# Designing a minibinder against the LppX_LprAFG lipoprotein

The binding site on the LppX_LprAFG lipoprotein of Mycobacteriaceae posed a problem of mixed chemistry. Its strands and adjoining loops placed tyrosines and small nonpolar side chains among acidic and basic groups. A binder covering such a surface has to bury the nonpolar parts while compensating any charges it removes from water.

Target sequence: MLKESSATTAELDSVRLSLAVTGSIENMPVTALDGDVTQQPDPAAKGYAKIAYRGAPAYVAFVVFGGDFYVSQGKGRWVDYGPAAKFYDAASILSPDTGLAGLLTDFVDPEVEGRETIDDVHTVRISGEVSADAAKKIVPQLQATKRTSCTVWIEETGDHHLVALKLASGDDDAVAITFSNWNAPVTVGKPRV

Starting sequence of the 63-residue helical binder: MDEDKEDFFEFYNEYPEEFERDVGKKMKEDGLTVDDLLFNRKKFRKFFKKHPELMRLIKEELQ

Here is the predicted structure of the unmutated complex.
Amino acid sequence: MLKESSATTAELDSVRLSLAVTGSIENMPVTALDGDVTQQPDPAAKGYAKIAYRGAPAYVAFVVFGGDFYVSQGKGRWVDYGPAAKFYDAASILSPDTGLAGLLTDFVDPEVEGRETIDDVHTVRISGEVSADAAKKIVPQLQATKRTSCTVWIEETGDHHLVALKLASGDDDAVAITFSNWNAPVTVGKPRV
Amino acid sequence: MDEDKEDFFEFYNEYPEEFERDVGKKMKEDGLTVDDLLFNRKKFRKFFKKHPELMRLIKEELQ
């Protein structure tokens, strides 16, 4: 199931994702994000984020394009905030070798823990650990130095899409990501700054 | 393309007092936050299905 889900994920051209942070993760100003990711013509993403940067949290529209994180608070006014890695590089998550597909083949001691329906999708919940390197490629701000607790929810039938994942630091801190709209058409242009 | 979510976001940022008075009040009555509506597609859809007049109000105010 993990291997089939990895193969399906490595072939994705696009996905919609929703990210939420539980607790506090140092050096990760993005605490919530909902957006669309595409590999075509180059990796890019767009959506909405909650950013806690130099003050009170703010809601922004975002674009990740060409490795940079662009932010708007409306009226088509965009600002280039610099490298996406400083915030969250959603555009990198579908990389066939190093993104979600890489994480799905990196499990240690995977165990089926249950079954849930998420957004009308029947899933199998699998828990285990992934390497520090795999965890850092999905959420580098976790700054993992050893194996990281990971739970995934994989579509029980069909193509075995990855529907959700959770990376935990072993205390109260976690990042949860859900996925949908696999291969739905997504277009992301470079914002005009 | 989620045009309704884009309009919700624009209204929230452009007209914060009007948002709080008209949309925020109904959100609070339903126990919902901006986080819930901006970052949960199911909650967004459910809220505006229950209150379709609020999406019409948002679109009219942005004209």

Nothing was measured in an assay: all structures and effects on binding were a model's predictions. Each variant was made by mutating the template, meaning the best binder design up to that point, and was compared with it.

1. E14L, in helix 1, left predicted binding about the same. The glutamate had rested against target K75 and formed a salt bridge with it, whereas leucine kept the contact without the charge pairing. Nearby, binder N13 gained hydrogen bonds to the target backbone at Y59 and Q73. Either the salt bridge was worth little, as is common for exposed ion pairs, or the new bonds offset its loss. The starting design remained the template.

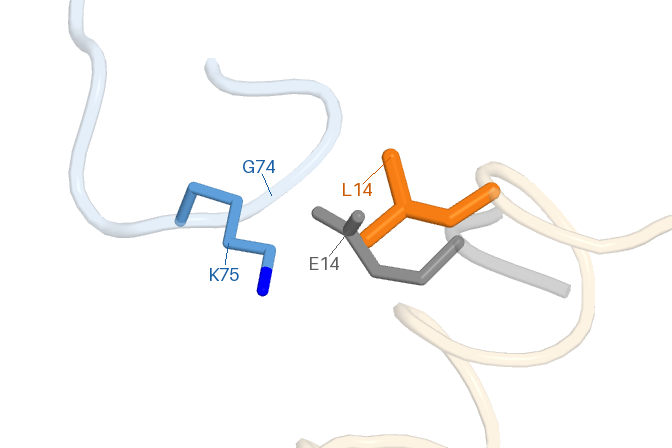
E14L beside target G74 and K75, with the old side chain in gray, the new one in orange and target residues in blue. In every panel, a dashed line is a polar contact in that particular model; some don't hold up in repeat predictions, and the text doesn't count them.

2. Together, E6M in helix 1 and D35Y in helix 3 had a neutral predicted effect. Binder E6 had only grazed target Y48, and M6 formed a hydrogen bond to it through the backbone. Binder D35 had lain against target K50 and Y59, with a salt bridge to the lysine and a hydrogen bond to the tyrosine. The new Y35 gave up both bonds and rested on target A32 and Y59. Its ring may have replaced polar interactions with nonpolar contact, although compensation by M6 could not be excluded. Neither mutation was kept.

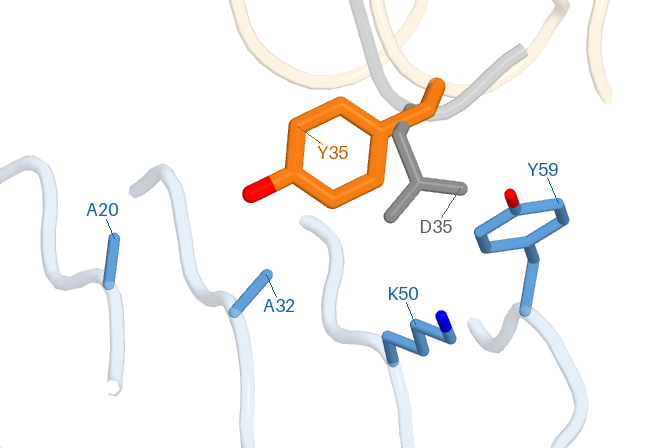
D35Y with target A20, A32, K50 and Y59.

3. With K42I, in helix 4, predicted binding was essentially unchanged. Lysine and isoleucine alike merely brushed target D119, and an added contact between binder F9 and target S72 brought no evident benefit. Position 42 appeared too peripheral for the loss of its charge to matter, and the template stayed as it was.

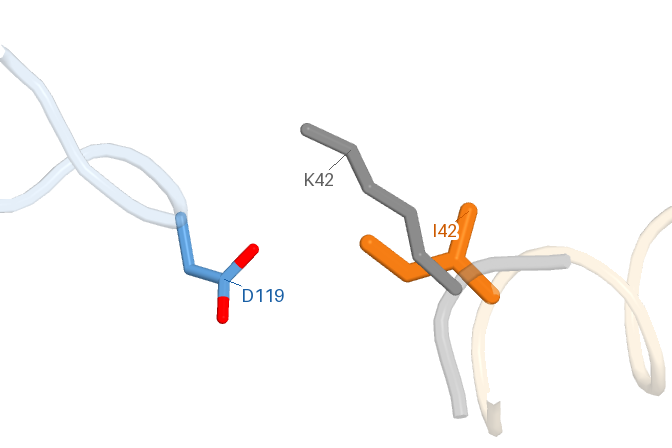
K42I near target D119.

4. The variant carrying D35S and L38F, both in helix 3, was expected to be a weaker binder. Serine scarcely reached target K50 and Y59, losing the aspartate's salt bridge and hydrogen bond. Phenylalanine at position 38 met target Y48 and Y59, just as leucine had, while binder R41 lost contact with target R16. The contacts pointed to the small serine as the likelier cause, but neither mutation was tried alone. Both were discarded.

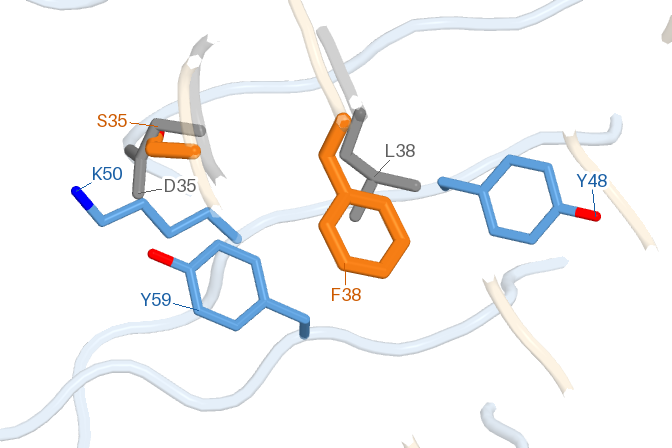
D35S and L38F with target Y48, K50 and Y59.

5. F39W in helix 3, combined with K42L, was predicted to impair binding severely. Binder F39 had occupied a patch formed by target A32, L33, Y48, A49, K50 and Y59. Tryptophan picked up target D34 but lost both tyrosines, and L42 made no lasting contact. Binder helix 1 also changed partners: among other shifts, K5 left target Y48 for a salt bridge with D34, and F9 lost target A61 and Q73. Since position 42 had tolerated isoleucine, a poor fit of the bulky indole ring was the more plausible explanation. The template was retained.

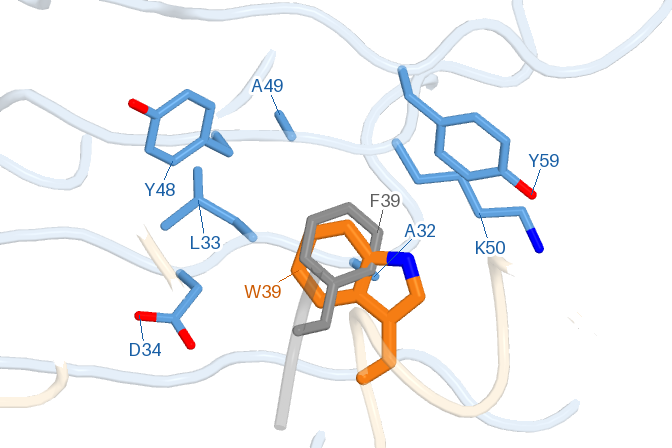
F39W among target A32, L33, D34, Y48, A49, K50 and Y59.

6. The predicted effect of D35N alone was negative. Asparagine is close to aspartate in size but uncharged, and it made only glancing contact with target A32, K50 and Y59, without the salt bridge or hydrogen bond. Binder E10 also lost contact with target G74. Read alongside variants 2 and 4, this suggested that position 35 needed a firm hold on the target, which a carboxylate or perhaps a large ring could supply and a small neutral group could not. Aspartate was kept.

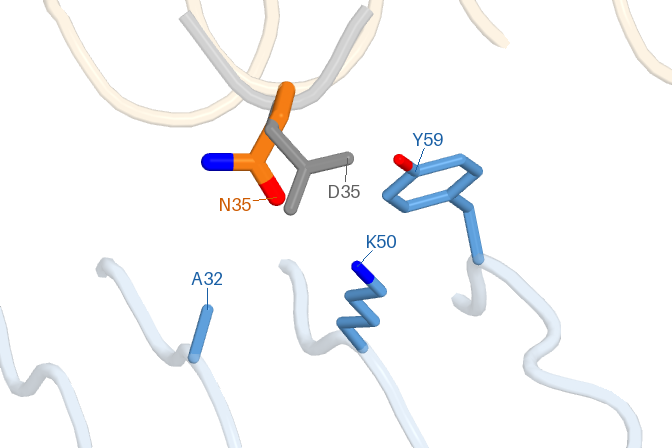
D35N with target A32, K50 and Y59.

7. F9M, in helix 1, made predicted binding weaker. Methionine reached the same target residues as phenylalanine, namely Y48, Y59, V60, A61 and Q73, and binder N13 even gained hydrogen bonds to the backbone of target Y59 and Q73. The contacts therefore did not explain the result. A flat, rigid ring may have fitted this surface more closely than a flexible chain, which also loses more freedom on binding. The mutation was dropped.

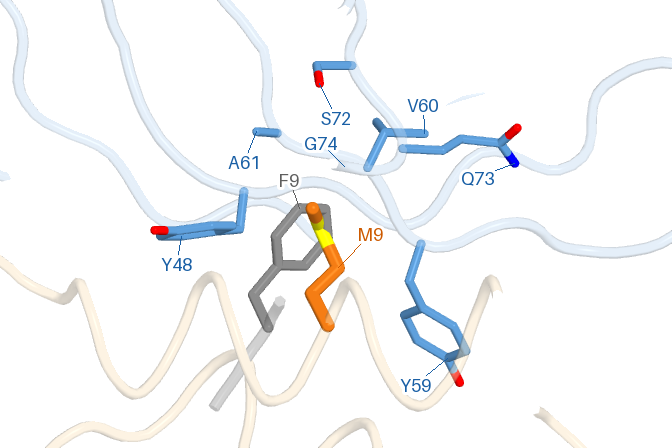
F9M among target Y48, Y59, V60, A61 and Q73.

8. When F39W was paired with R41H in helix 4, predicted binding was much weaker. Tryptophan touched target A32, D34 and Y48 but lost L33, A49, K50 and Y59. Binder R41 had lain against target R16, despite their like charges, while forming a salt bridge with target D34 and a hydrogen bond to S180. The shorter, mostly neutral histidine maintained none of these. Other binder residues lost interactions with target K50 and K75. The cost could not be divided between the mutations, though tryptophan had again failed to reproduce the phenylalanine's contacts. Neither was adopted.

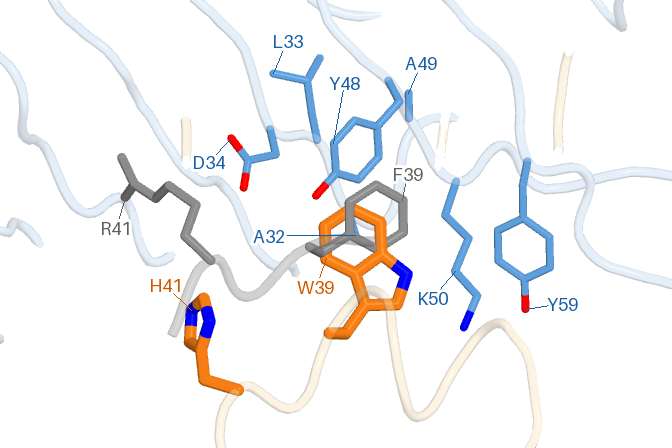
F39W and R41H with target A32, L33, D34, Y48, A49, K50 and Y59.

9. Combining F9M with E14D had a strongly negative predicted effect. This time methionine lost target Y48, and the shorter acid at position 14 no longer held target K75. Binder D2, E6 and E10 made new contacts, but N13, F39 and R41 parted from target Q73, L33 and R16, respectively. The drop exceeded that for F9M alone, implying that E14D added to the damage in this setting. The lost salt bridge was an incomplete explanation, because E14L had also removed it at no net cost. The template was unchanged.

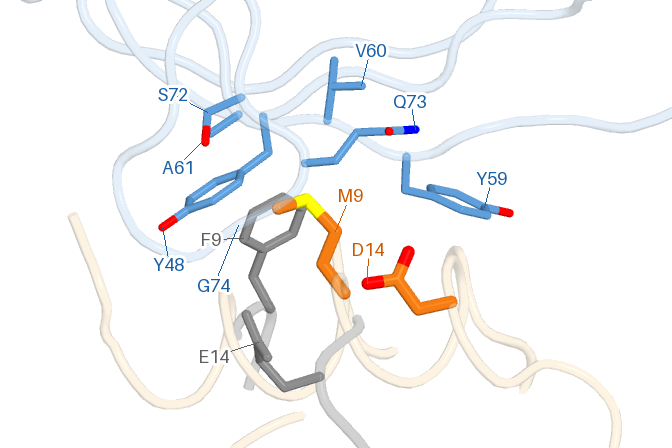
F9M and E14D with target Y48, Y59, V60, A61, Q73 and G74.

10. N13Q, in helix 1, was predicted to improve binding. Glutamine preserved the asparagine's contact with target Q73 and added a hydrogen bond to the backbone of target Y59. Asparagine had made such a bond in variants 1 and 7, though not in the template, so the extra methylene group may have let the amide reach the strand more readily or with better geometry. This variant became the template.

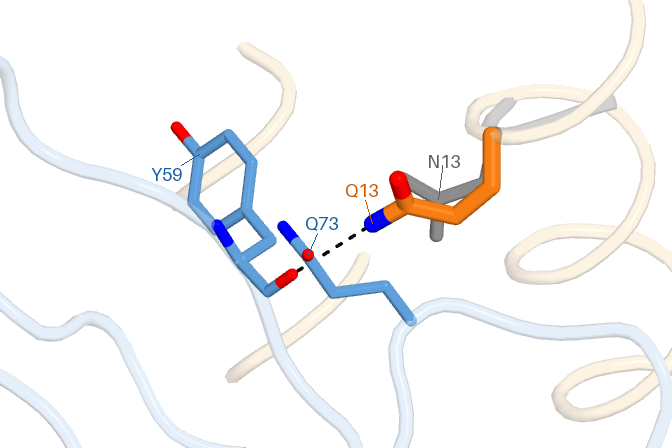
N13Q with target Y59 and Q73.

11. F39Q was expected to give a much weaker binder. Glutamine touched target A32 and D34 but abandoned the rest of the phenylalanine's patch, including Y48 and Y59, and binder D35 no longer lay against target K50. As a single mutation, this showed the importance of position 39 directly. A polar amide was probably a poor substitute for a ring on a surface of alanines, tyrosines and the hydrocarbon stem of a lysine. Phenylalanine stayed.

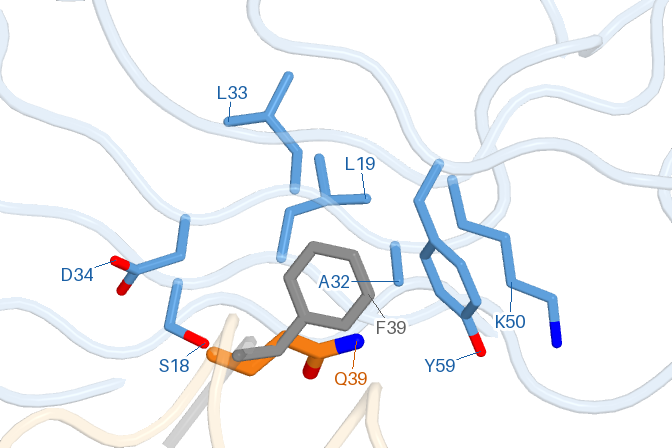
F39Q with target A32, L33, D34, K50 and Y59.

12. For Y12E in helix 1 together with R41I, the predicted effect was large and negative. The model could not place this variant reliably on the target, so its contacts were unknown. In the template, Y12 had leaned on target Y59, and R41 had formed salt bridges with target D34 and D36. Removing an aromatic contact and a complementary charge could each have contributed. The pair was rejected.

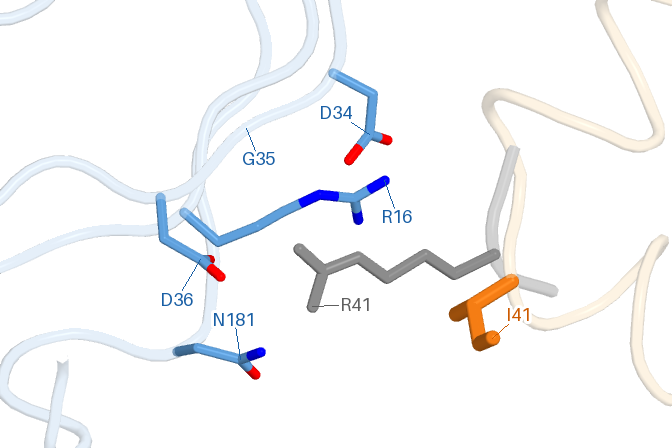
R41I, with the variant laid onto the earlier design's pose, near target R16, D34, G35, D36 and N181.

13. Predicted binding became far weaker with F9V. The short, branched valine retained target Y48 but fell short of Y59, V60, A61 and Q73. Binder E10 also lost its hydrogen bond to the backbone of target K75, and R41 its salt bridge with target D34. The descending order of phenylalanine, methionine and valine suggested that position 9 needed both reach and a broad, flat face. Valine's low helix propensity may have added to the cost. It was not carried forward.

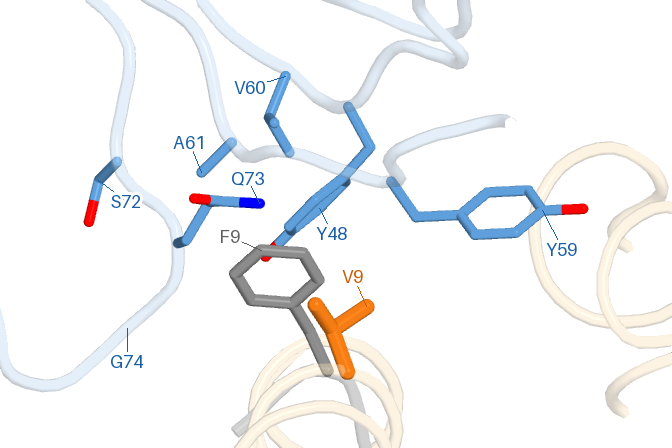
F9V among target Y48, Y59, V60, A61 and Q73.

14. E10D in helix 1 and K43I in helix 4 together gave stronger predicted binding. Aspartate kept the glutamate's hydrogen bond to the backbone of target K75 but gave up contact with G74, which binder F9 now reached. Position 43 had no persistent contact before or after, although nearby R41 gained a hydrogen bond to the backbone of target G35. A small adjustment in how the binder sat might have accounted for the gain, which could not be assigned to either mutation. Both joined N13Q in the template.

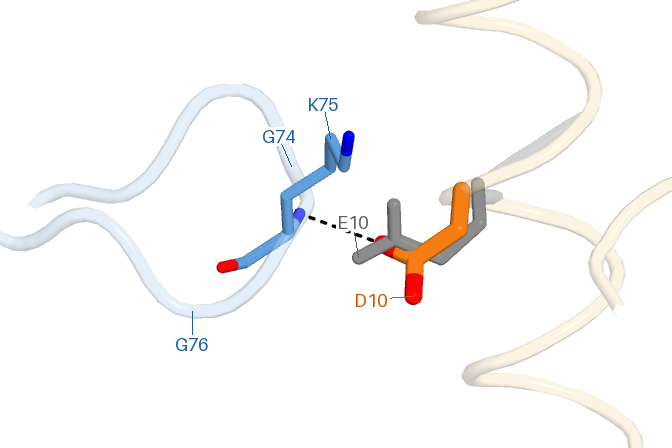
E10D beside target G74, K75 and G76.

15. R41N was predicted to impair binding. Arginine had formed salt bridges with target D34 and D36 and a hydrogen bond to the backbone of G35, whereas asparagine offered only a hydrogen bond to target R16. Binder F9, D10 and D35 also lost interactions with target G74, K75 and K50, respectively, and binder K5 came near the like charge of R16. The arginine's reach to the acidic residues apparently outweighed any repulsion from R16, and it was retained.

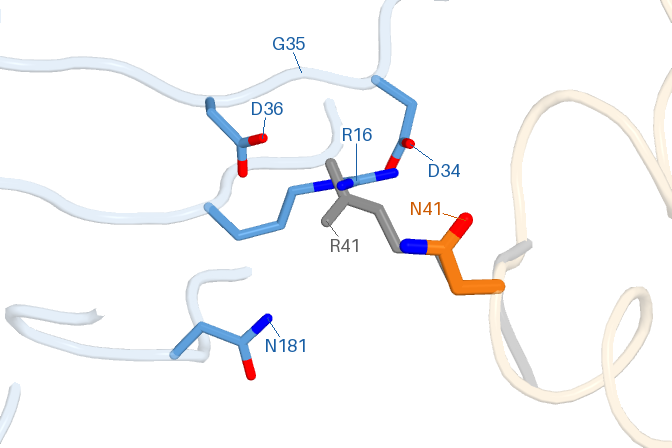
R41N with target R16, D34, G35, D36 and N181.

16. The combination of F9M and F39L was expected to be a far weaker binder. Methionine held only target Y48 and V60, and leucine only target Y48 and A49. Binder L38 also lost target Y48, while R41 exchanged close packing against target D34 for a backbone hydrogen bond. The decline was greater than with F9M alone, suggesting that nonpolar character was not enough at position 39, at least once the ring at position 9 was gone. Both mutations were discarded.

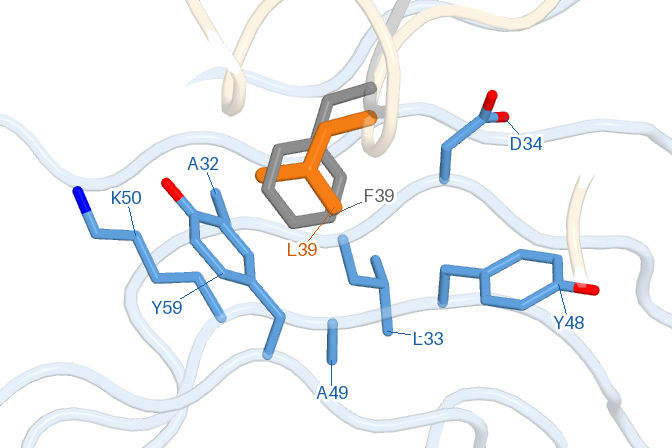
F39L among target A32, L33, D34, Y48, A49, K50 and Y59.

The best design overall was variant 14, which carried E10D, N13Q and K43I. Its interface was modelled with confidence, and its predicted binding was stronger than that of the starting design.

Final sequence: MDEDKEDFFDFYQEYPEEFERDVGKKMKEDGLTVDDLLFNRKIFRKFFKKHPELMRLIKEELQ

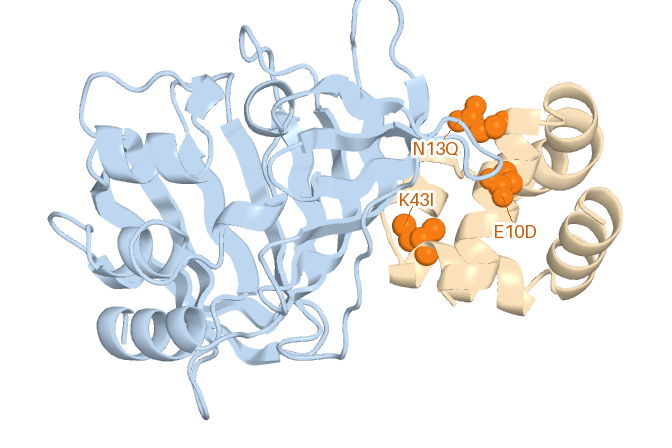
The final complex, with the target in pale blue, the binder in pale orange and the side chains changed by E10D, N13Q and K43I as orange spheres.

Against this target, the predictions favored an interface built on phenylalanines at binder positions 9 and 39. Both met target Y48 and Y59, with Y12, V34 and L38 of the binder adding contact around them. Beside this core they favored polar groups of suitable length and charge: glutamine at 13 for the backbone of target Y59, aspartate at 35 for target K50 and Y59, and arginine at 41 for target D34 and D36. Aspartate at 10 and isoleucine at 43 were favored as a pair. Leucine at 14 and isoleucine at 42 were tolerated, as was tyrosine at 35 alongside E6M.

The predictions argued against methionine or valine at 9, glutamine at 39, small neutral side chains at 35 and shorter, uncharged ones at 41. Tryptophan and leucine at 39 were also disfavored, though seen only with other mutations. In the model, the site was best served by two well-fitting rings bordered by polar side chains able to reach its charges and exposed backbone.